The target is a 4Fe-4S Wbl-type domain-containing protein from Bifidobacterium. Its site is a largely helical surface, with a hydrophobic patch beside a group of charged side chains.

Target sequence: MNGRDMMPACARIAAVDPAMADRMWNTTTDDDGRDLVDERMRGKGRVLCAACPMRLDCISRALVNGWKDKAVYGGLDYASRWTLARLIARDLHIADGGLHRIPRSRVRDWLAEHPDWGERMRRDGRDYWRRTKRRQRSRREYTHDDPLSLPTEPVPKGLVQGSLF

Starting minibinder (77 residues): MIDVAVTVAERREGESPEAFLERGQERADEVADELVREINELLEFAGLPYRAEAIFSVHAYAAPGRYPLRVRLRPAS

In silico complex, binder last:
Amino acid sequence: MNGRDMMPACARIAAVDPAMADRMWNTTTDDDGRDLVDERMRGKGRVLCAACPMRLDCISRALVNGWKDKAVYGGLDYASRWTLARLIARDLHIADGGLHRIPRSRVRDWLAEHPDWGERMRRDGRDYWRRTKRRQRSRREYTHDDPLSLPTEPVPKGLVQGSLF
Amino acid sequence: MIDVAVTVAERREGESPEAFLERGQERADEVADELVREINELLEFAGLPYRAEAIFSVHAYAAPGRYPLRVRLRPAS
Repeated sequence: MNGRDMMPACARIAAVDPAMADRMWNTTTDDDGRDLVDERMRGKGRVLCAACPMRLDCISRALVNGWKDKAVYGGLDYASRWTLARLIARDLHIADGGLHRIPRSRVRDWLAEHPDWGERMRRDGRDYWRRTKRRQRSRREYTHDDPLSLPTEPVPKGLVQGSLF
Repeated sequence: MIDVAVTVAERREGESPEAFLERGQERADEVADELVREINELLEFAGLPYRAEAIFSVHAYAAPGRYPLRVRLRPAS
């Protein structure tokens, strides 16, 4: 019991099955160099991170260091971390990209003191997505006619839903 | 609550929209059970004192063959 409590789930899984851990929390590539993401395994990874006692420490470390890779830290992909970093900087009255200049503990404390941070992050991500689509739409007014606009394709699973975890 | 978007079925060539929807609904329960079992095995392996439950969502993110699954964590009994 005690030894298990000292090691997070991701490290325990990586010790016995590194390929599984990569599919759950890391980035792999296909033969063409494109990022390969296993959505089912990523979903399991998000649940395990939600149960992790070190979650806020993990998130705060990734945010302060500004890591831009597509790995998952504390259940958050890069799009989520990008959104959350901007949200925190705004609340702390720090310029965008400025979290690297403050102690990690300040970011961790903010997360602990705002238990709705996940909901706020998801809302901000949706707002950004809507604004980005509007700008892309405006630029396309100079392009040729598109065929009948897409029928309702499934909502893009990676960018909107993943970033809004 | 943790959102896990899952693809439960892909439309077959020649399958009517109604048949696809019906098959996807039947498959959704099976996929949810499989996923929750797998998550609970991993939680136990990791020594985490929680167990997962699936709660389906009818929110706008659903599409034919793809179901938005929500997972809630509860203390292990």

At the start, the binder's helix and strands covered target V47, L48, A50 and A51, while two binder glutamates paired with target R40 and K44. All structures and binding outcomes here were computed, not measured.

## Candidate 1: L48P

Binder L48, a loop residue resting on target A51, became proline. The candidate ranked lower than the start and was dropped. Proline still touched A51, so the cost may have come from constraining the loop backbone.

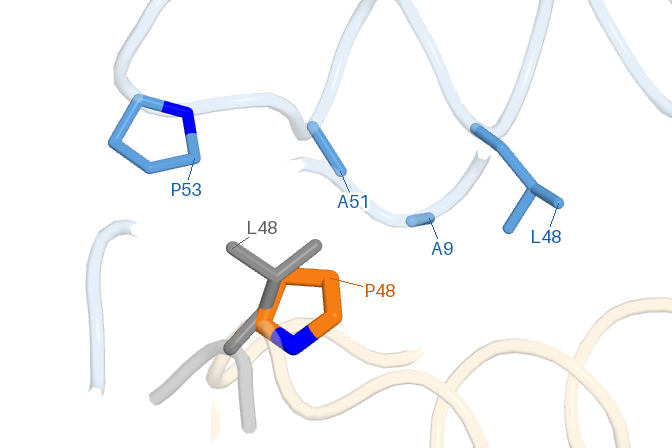
L48P, with the old side chain in gray, the new one in orange, and target A9, L48, A51 and P53 in blue. These views use one predicted model apiece and draw its polar contacts as dashes; the text goes by what most predictions agree on, which may be fewer bonds.

## Candidate 2: V4D, R66Q, L73F

Binder V4 lay against target G43, R66 had no steady partner, and L73 covered target V47, A50 and A51. By the model, this candidate was far less likely to bind, and it could not be placed reliably. A buried charge at position 4 or crowding at 73 could have been responsible.

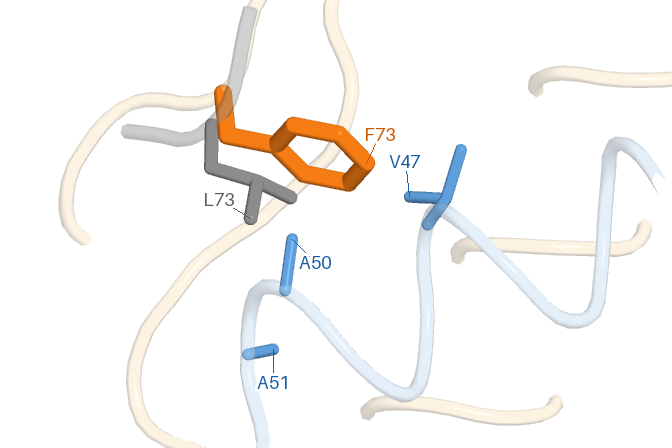
L73F, laid onto the earlier pose, with target V47, A50 and A51.

## Candidate 3: A46V

A46, in the binder's helix, touched only target A9. Valine left the ranking about level, and the start remained the current lead. It added packing on target R12 and I13 and a backbone hydrogen bond to R12. Losses nearby may have offset this: binder F45 left those two residues, and L42 left target M24.

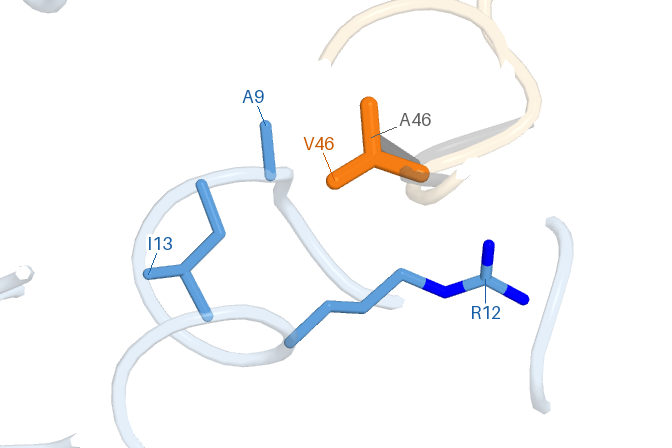
A46V with target A9, R12 and I13.

## Candidate 4: D3Y, E34Y

Binder D3 made a backbone hydrogen bond to target R46, and E34 a salt bridge to target R40. The two tyrosines were expected to hurt badly. No dependable pose emerged, and the lost charges and added bulk were both plausible causes.

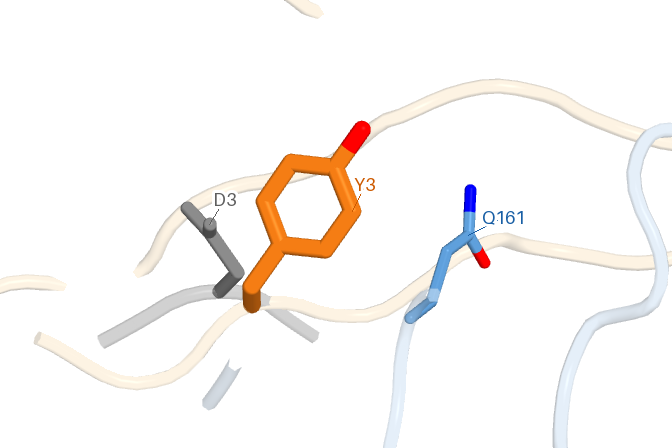
D3Y, laid onto the earlier pose, with target Q161.

## Candidate 5: V4I, A5V, A46V

In the binder's first strand, V4 met target G43 and A5 grazed target R46, while helical A46 touched target A9. This candidate was predicted to bind more tightly and became the current lead. In a shifted pose, I4 stayed on G43, V5 brushed target E39, and V46 again engaged target A9, R12 and I13. Since A46V alone had been neutral, the gain probably needed at least one strand change. Both introduced β-branched or larger hydrophobic side chains of the kind that suit strands.

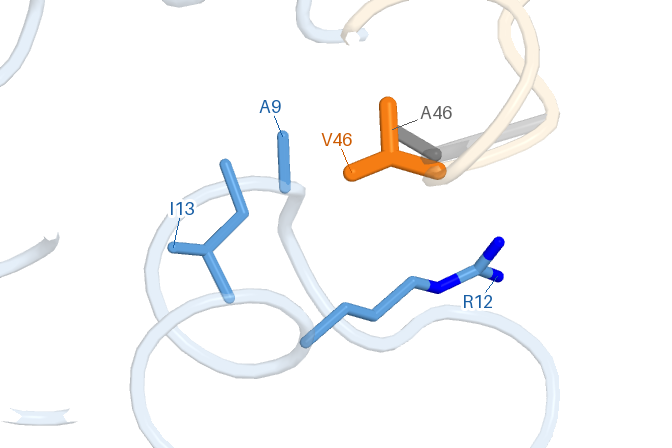
A46V beside target A9, R12 and I13.

## Candidate 6: I39K, Y50F

Binder I39 packed from the helix against target K44 and V47, and Y50 from the second strand against target A51. The pair of changes ranked far lower, with no trustworthy pose. Lysine probably fitted poorly between a valine and another lysine, although Y50F was not tested separately.

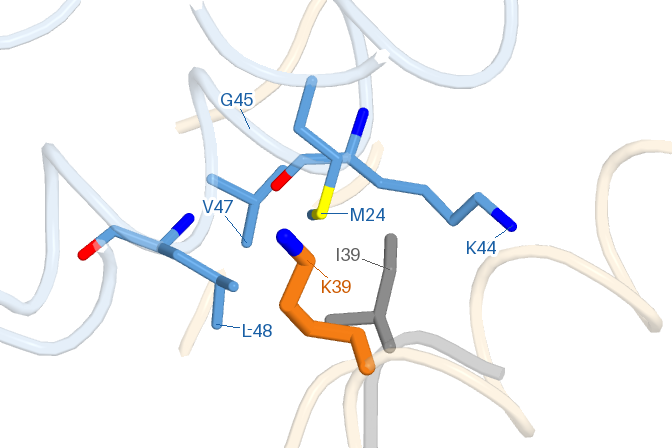
I39K, laid onto the earlier pose, with target M24, K44, G45, V47 and L48.

## Candidate 7: E38I, L73Y

Binder E38 formed salt bridges with target R40 and K44, and L73 sat on target V47, A50 and A51. Predicted binding was much weaker, and the pose was uncertain. Isoleucine cannot form those bridges, and tyrosine may have been too bulky for the patch.

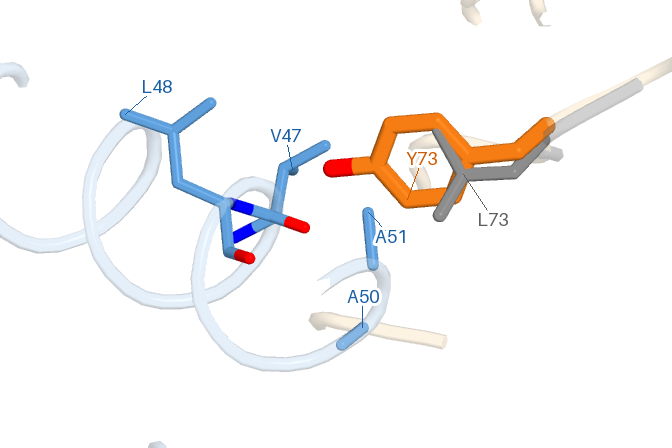
L73Y, laid onto the earlier pose, with target V47, L48, A50 and A51.

## Candidate 8: E34Q, L42M

On the binder's helix, E34 paired with target R40, and L42 contacted target K44 and L48. The candidate ranked below the current lead. The pose shifted and M42 additionally reached target M24, but Q34 only skimmed R40. Losing the salt bridge may have outweighed the extra packing.

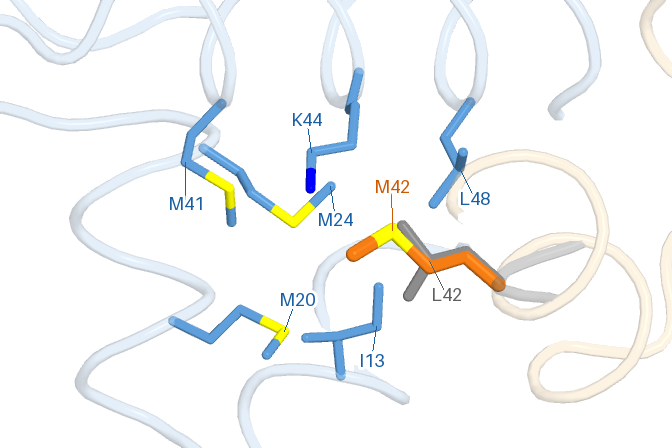
L42M with target I13, M20, M24, M41, K44 and L48.

## Candidate 9: L48P

Binder L48, still against target A51, was changed to proline again, now in the current lead. The change was expected to hurt considerably. The pose moved and proline hardly reached A51, again suggesting that its rigid ring suited this loop poorly.

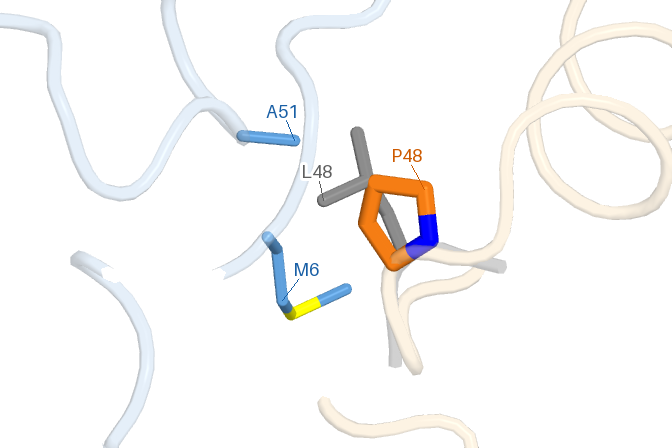
L48P, with the old binder laid onto the new pose, near target M6 and A51.

## Candidate 10: V6L, R12E

Binder V6, in the first strand, only grazed target E39, and the binder's loop residue R12 had no steady contact. The model made this candidate more likely to bind, and both changes were kept. In a shifted pose, L6 packed against target E39 and R40, while E12 still had no partner. Leucine's longer reach may have helped, as might extra negative charge toward an arginine-rich site.

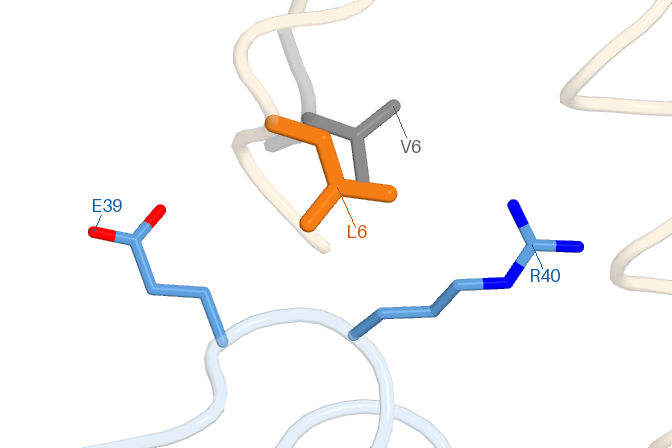
V6L with target E39 and R40.

## Candidate 11: I4L, Y61D

Binder I4 rested on target G43, while loop residue Y61 had no lasting contact. The ranking was essentially unchanged, and neither change was kept. L4 stayed on G43, binder I2 gained packing on target R46, and T7 hydrogen-bonded to target E39. Binder L6 lost its packing, perhaps cancelling those gains.

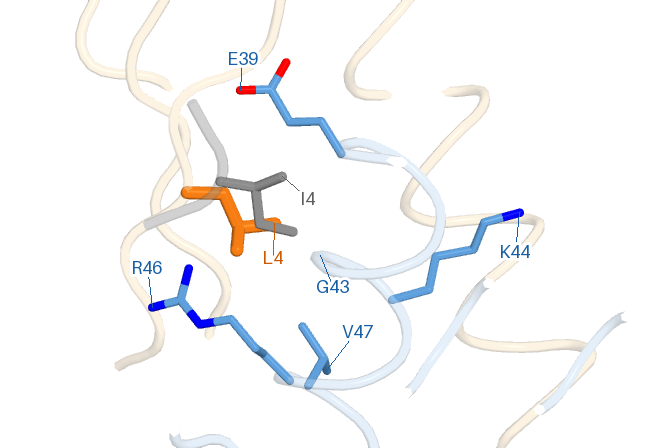
I4L with target E39, G43, K44, R46 and V47.

## Candidate 12: L6N, Y50I, R66D

Binder L6 lay on target E39 and R40, Y50 touched target A51, and R66 by now formed a salt bridge with E39. The candidate was predicted to bind more weakly. It took a different pose, in which I50 kept A51, N6 only brushed target R140, and D66 had no steady partner. Lost packing and repulsion between D66 and E39 were both possible reasons.

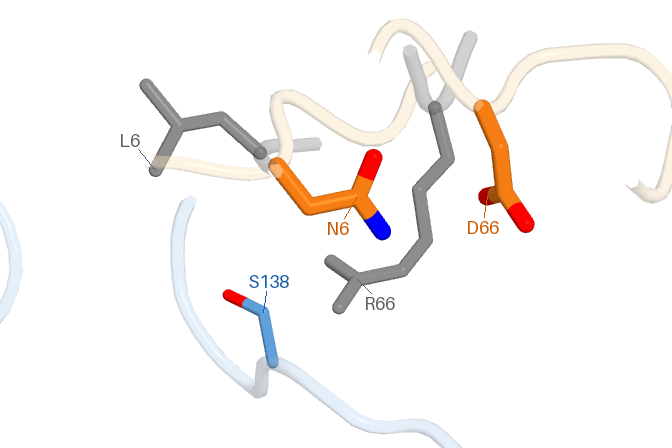
L6N and R66D, with the old binder laid onto the new pose, near target S138.

## Candidate 13: Y61D, A62E

Neither Y61 nor A62, neighbours in a binder loop, touched the target consistently. Making both acidic had little predicted effect, so the current lead stood. Neither new residue found a partner, although binder F45 gained contact with target I13.

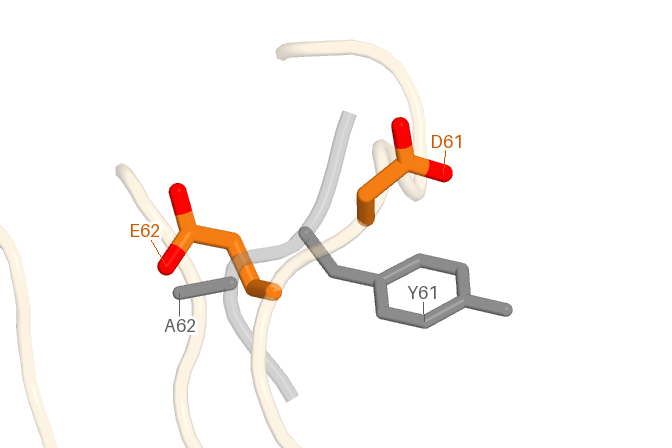
Y61D and A62E, with the old binder laid onto the new pose and no target residue close enough to draw.

## Candidate 14: V46Q, R70A, L73V

Binder V46 engaged target A9, R12 and I13, R70 had no steady contact, and L73 spanned target V47, A50 and A51. This combination ranked far lower. Q46 added a hydrogen bond to R12 but packed only on A9, and V73 reached only V47. As the pose shifted, the backbone bond to target R46 passed from binder D3 to V5. Thinner hydrophobic coverage at two positions was the likely cost.

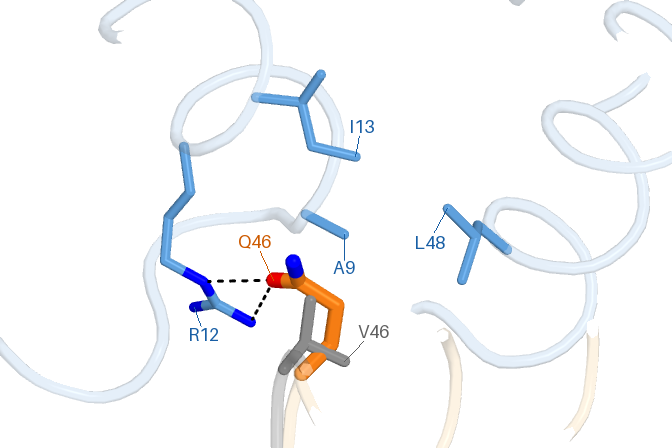
V46Q, with the old binder laid onto the new pose, near target A9, R12, I13 and L48.

## Candidate 15: A62E

Binder A62, which had no regular target contact, became glutamate on its own. The change was expected to help and was carried forward. The pose shifted and binder F45 gained target I13, but E62 found no steady partner. Candidate 13 had gained the same contact without benefit, so the contacts did not explain this result.

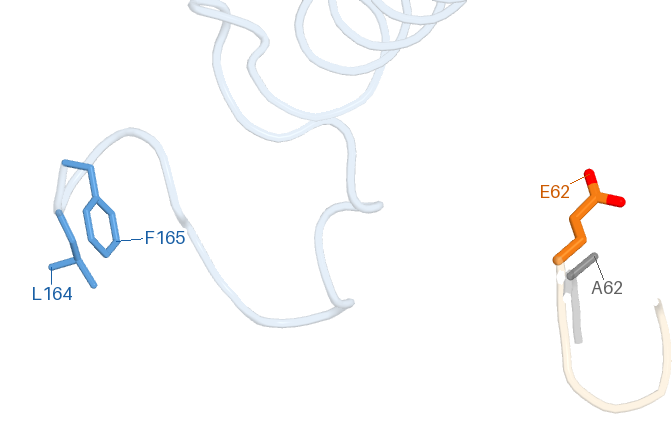
A62E with target L164 and F165.

## Candidate 16: V46W

Binder V46, set against target A9, R12 and I13, became tryptophan. Binding was predicted to be much weaker. W46 traded A9 for target V16, the pose moved, and binder F45 lost both I13 and V16. The large ring apparently displaced its neighbour.

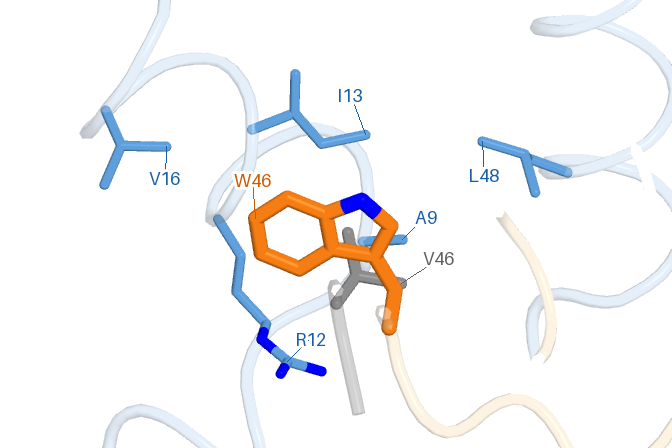
V46W with target A9, R12, I13, V16 and L48.

## Candidate 17: L35E, F45Y, L48V

Binder L35 touched target K44, F45 covered target I13 and V16, and binder L48 met target A51. By the model, the candidate was far less likely to bind. In a shifted pose, E35 bridged to target R40, but binder E34 lost that bridge and L6 lost its packing. Y45 kept only V16, and V48 scarcely reached A51. These losses probably added up, though no single change was isolated.

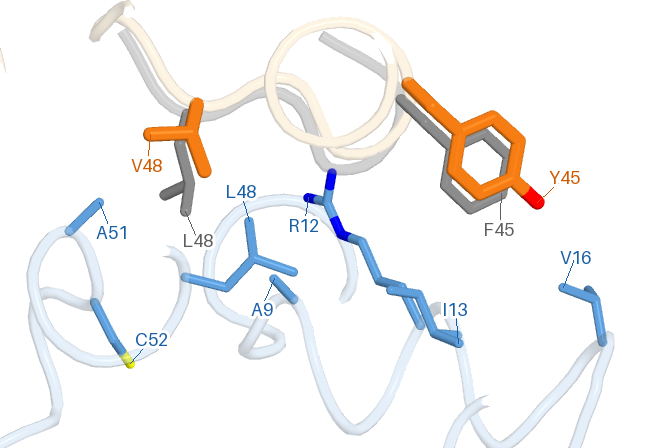
L48V and F45Y with target A9, R12, I13, V16, L48, A51 and C52.

## The final design

Candidate 15 was the best overall, carrying V4I, A5V, V6L, R12E, A46V and A62E. It ranked far higher than the start, and its interface was predicted with confidence.

Final sequence: MIDIVLTVAEREEGESPEAFLERGQERADEVADELVREINELLEFVGLPYRAEAIFSVHAYEAPGRYPLRVRLRPAS

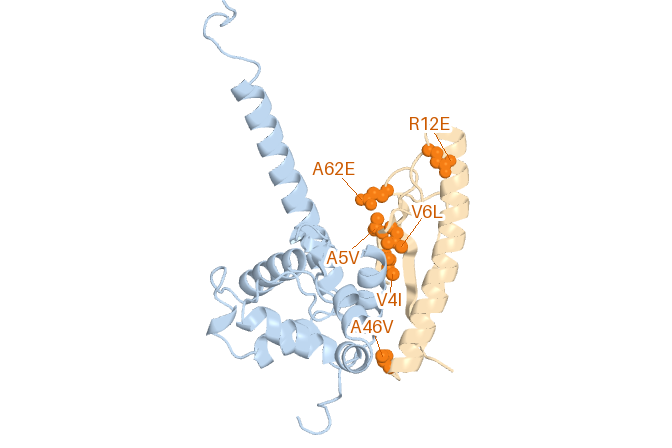
The final complex, with the target in pale blue, the binder in pale orange, and side chains that differ from the start as orange spheres.

## What this target wants

The predictions favored medium-sized hydrophobic side chains over target V47, L48, A50 and A51, supplied by binder I2, I39, L42, L43, L48, V71 and L73, with Y50 alongside. Against target A9, R12, I13 and V16, they favored binder F45 next to a compact residue such as V46.

At the charged edge, the preferred design paired binder E34 and E38 with target R40, E38 also with target K44, and R66 with target E39. Its first strand contributed aliphatic I4 and L6 and a backbone hydrogen bond from D3 to target R46. Glutamate at binder position 62 was favored for unclear reasons.

The clearest things to avoid in the binder were proline at 48 and tryptophan at 46. On evidence from combined changes only, the predictions also disfavored charge at 4 or 39, aromatic or shorter side chains at 73, and removal of the salt bridges.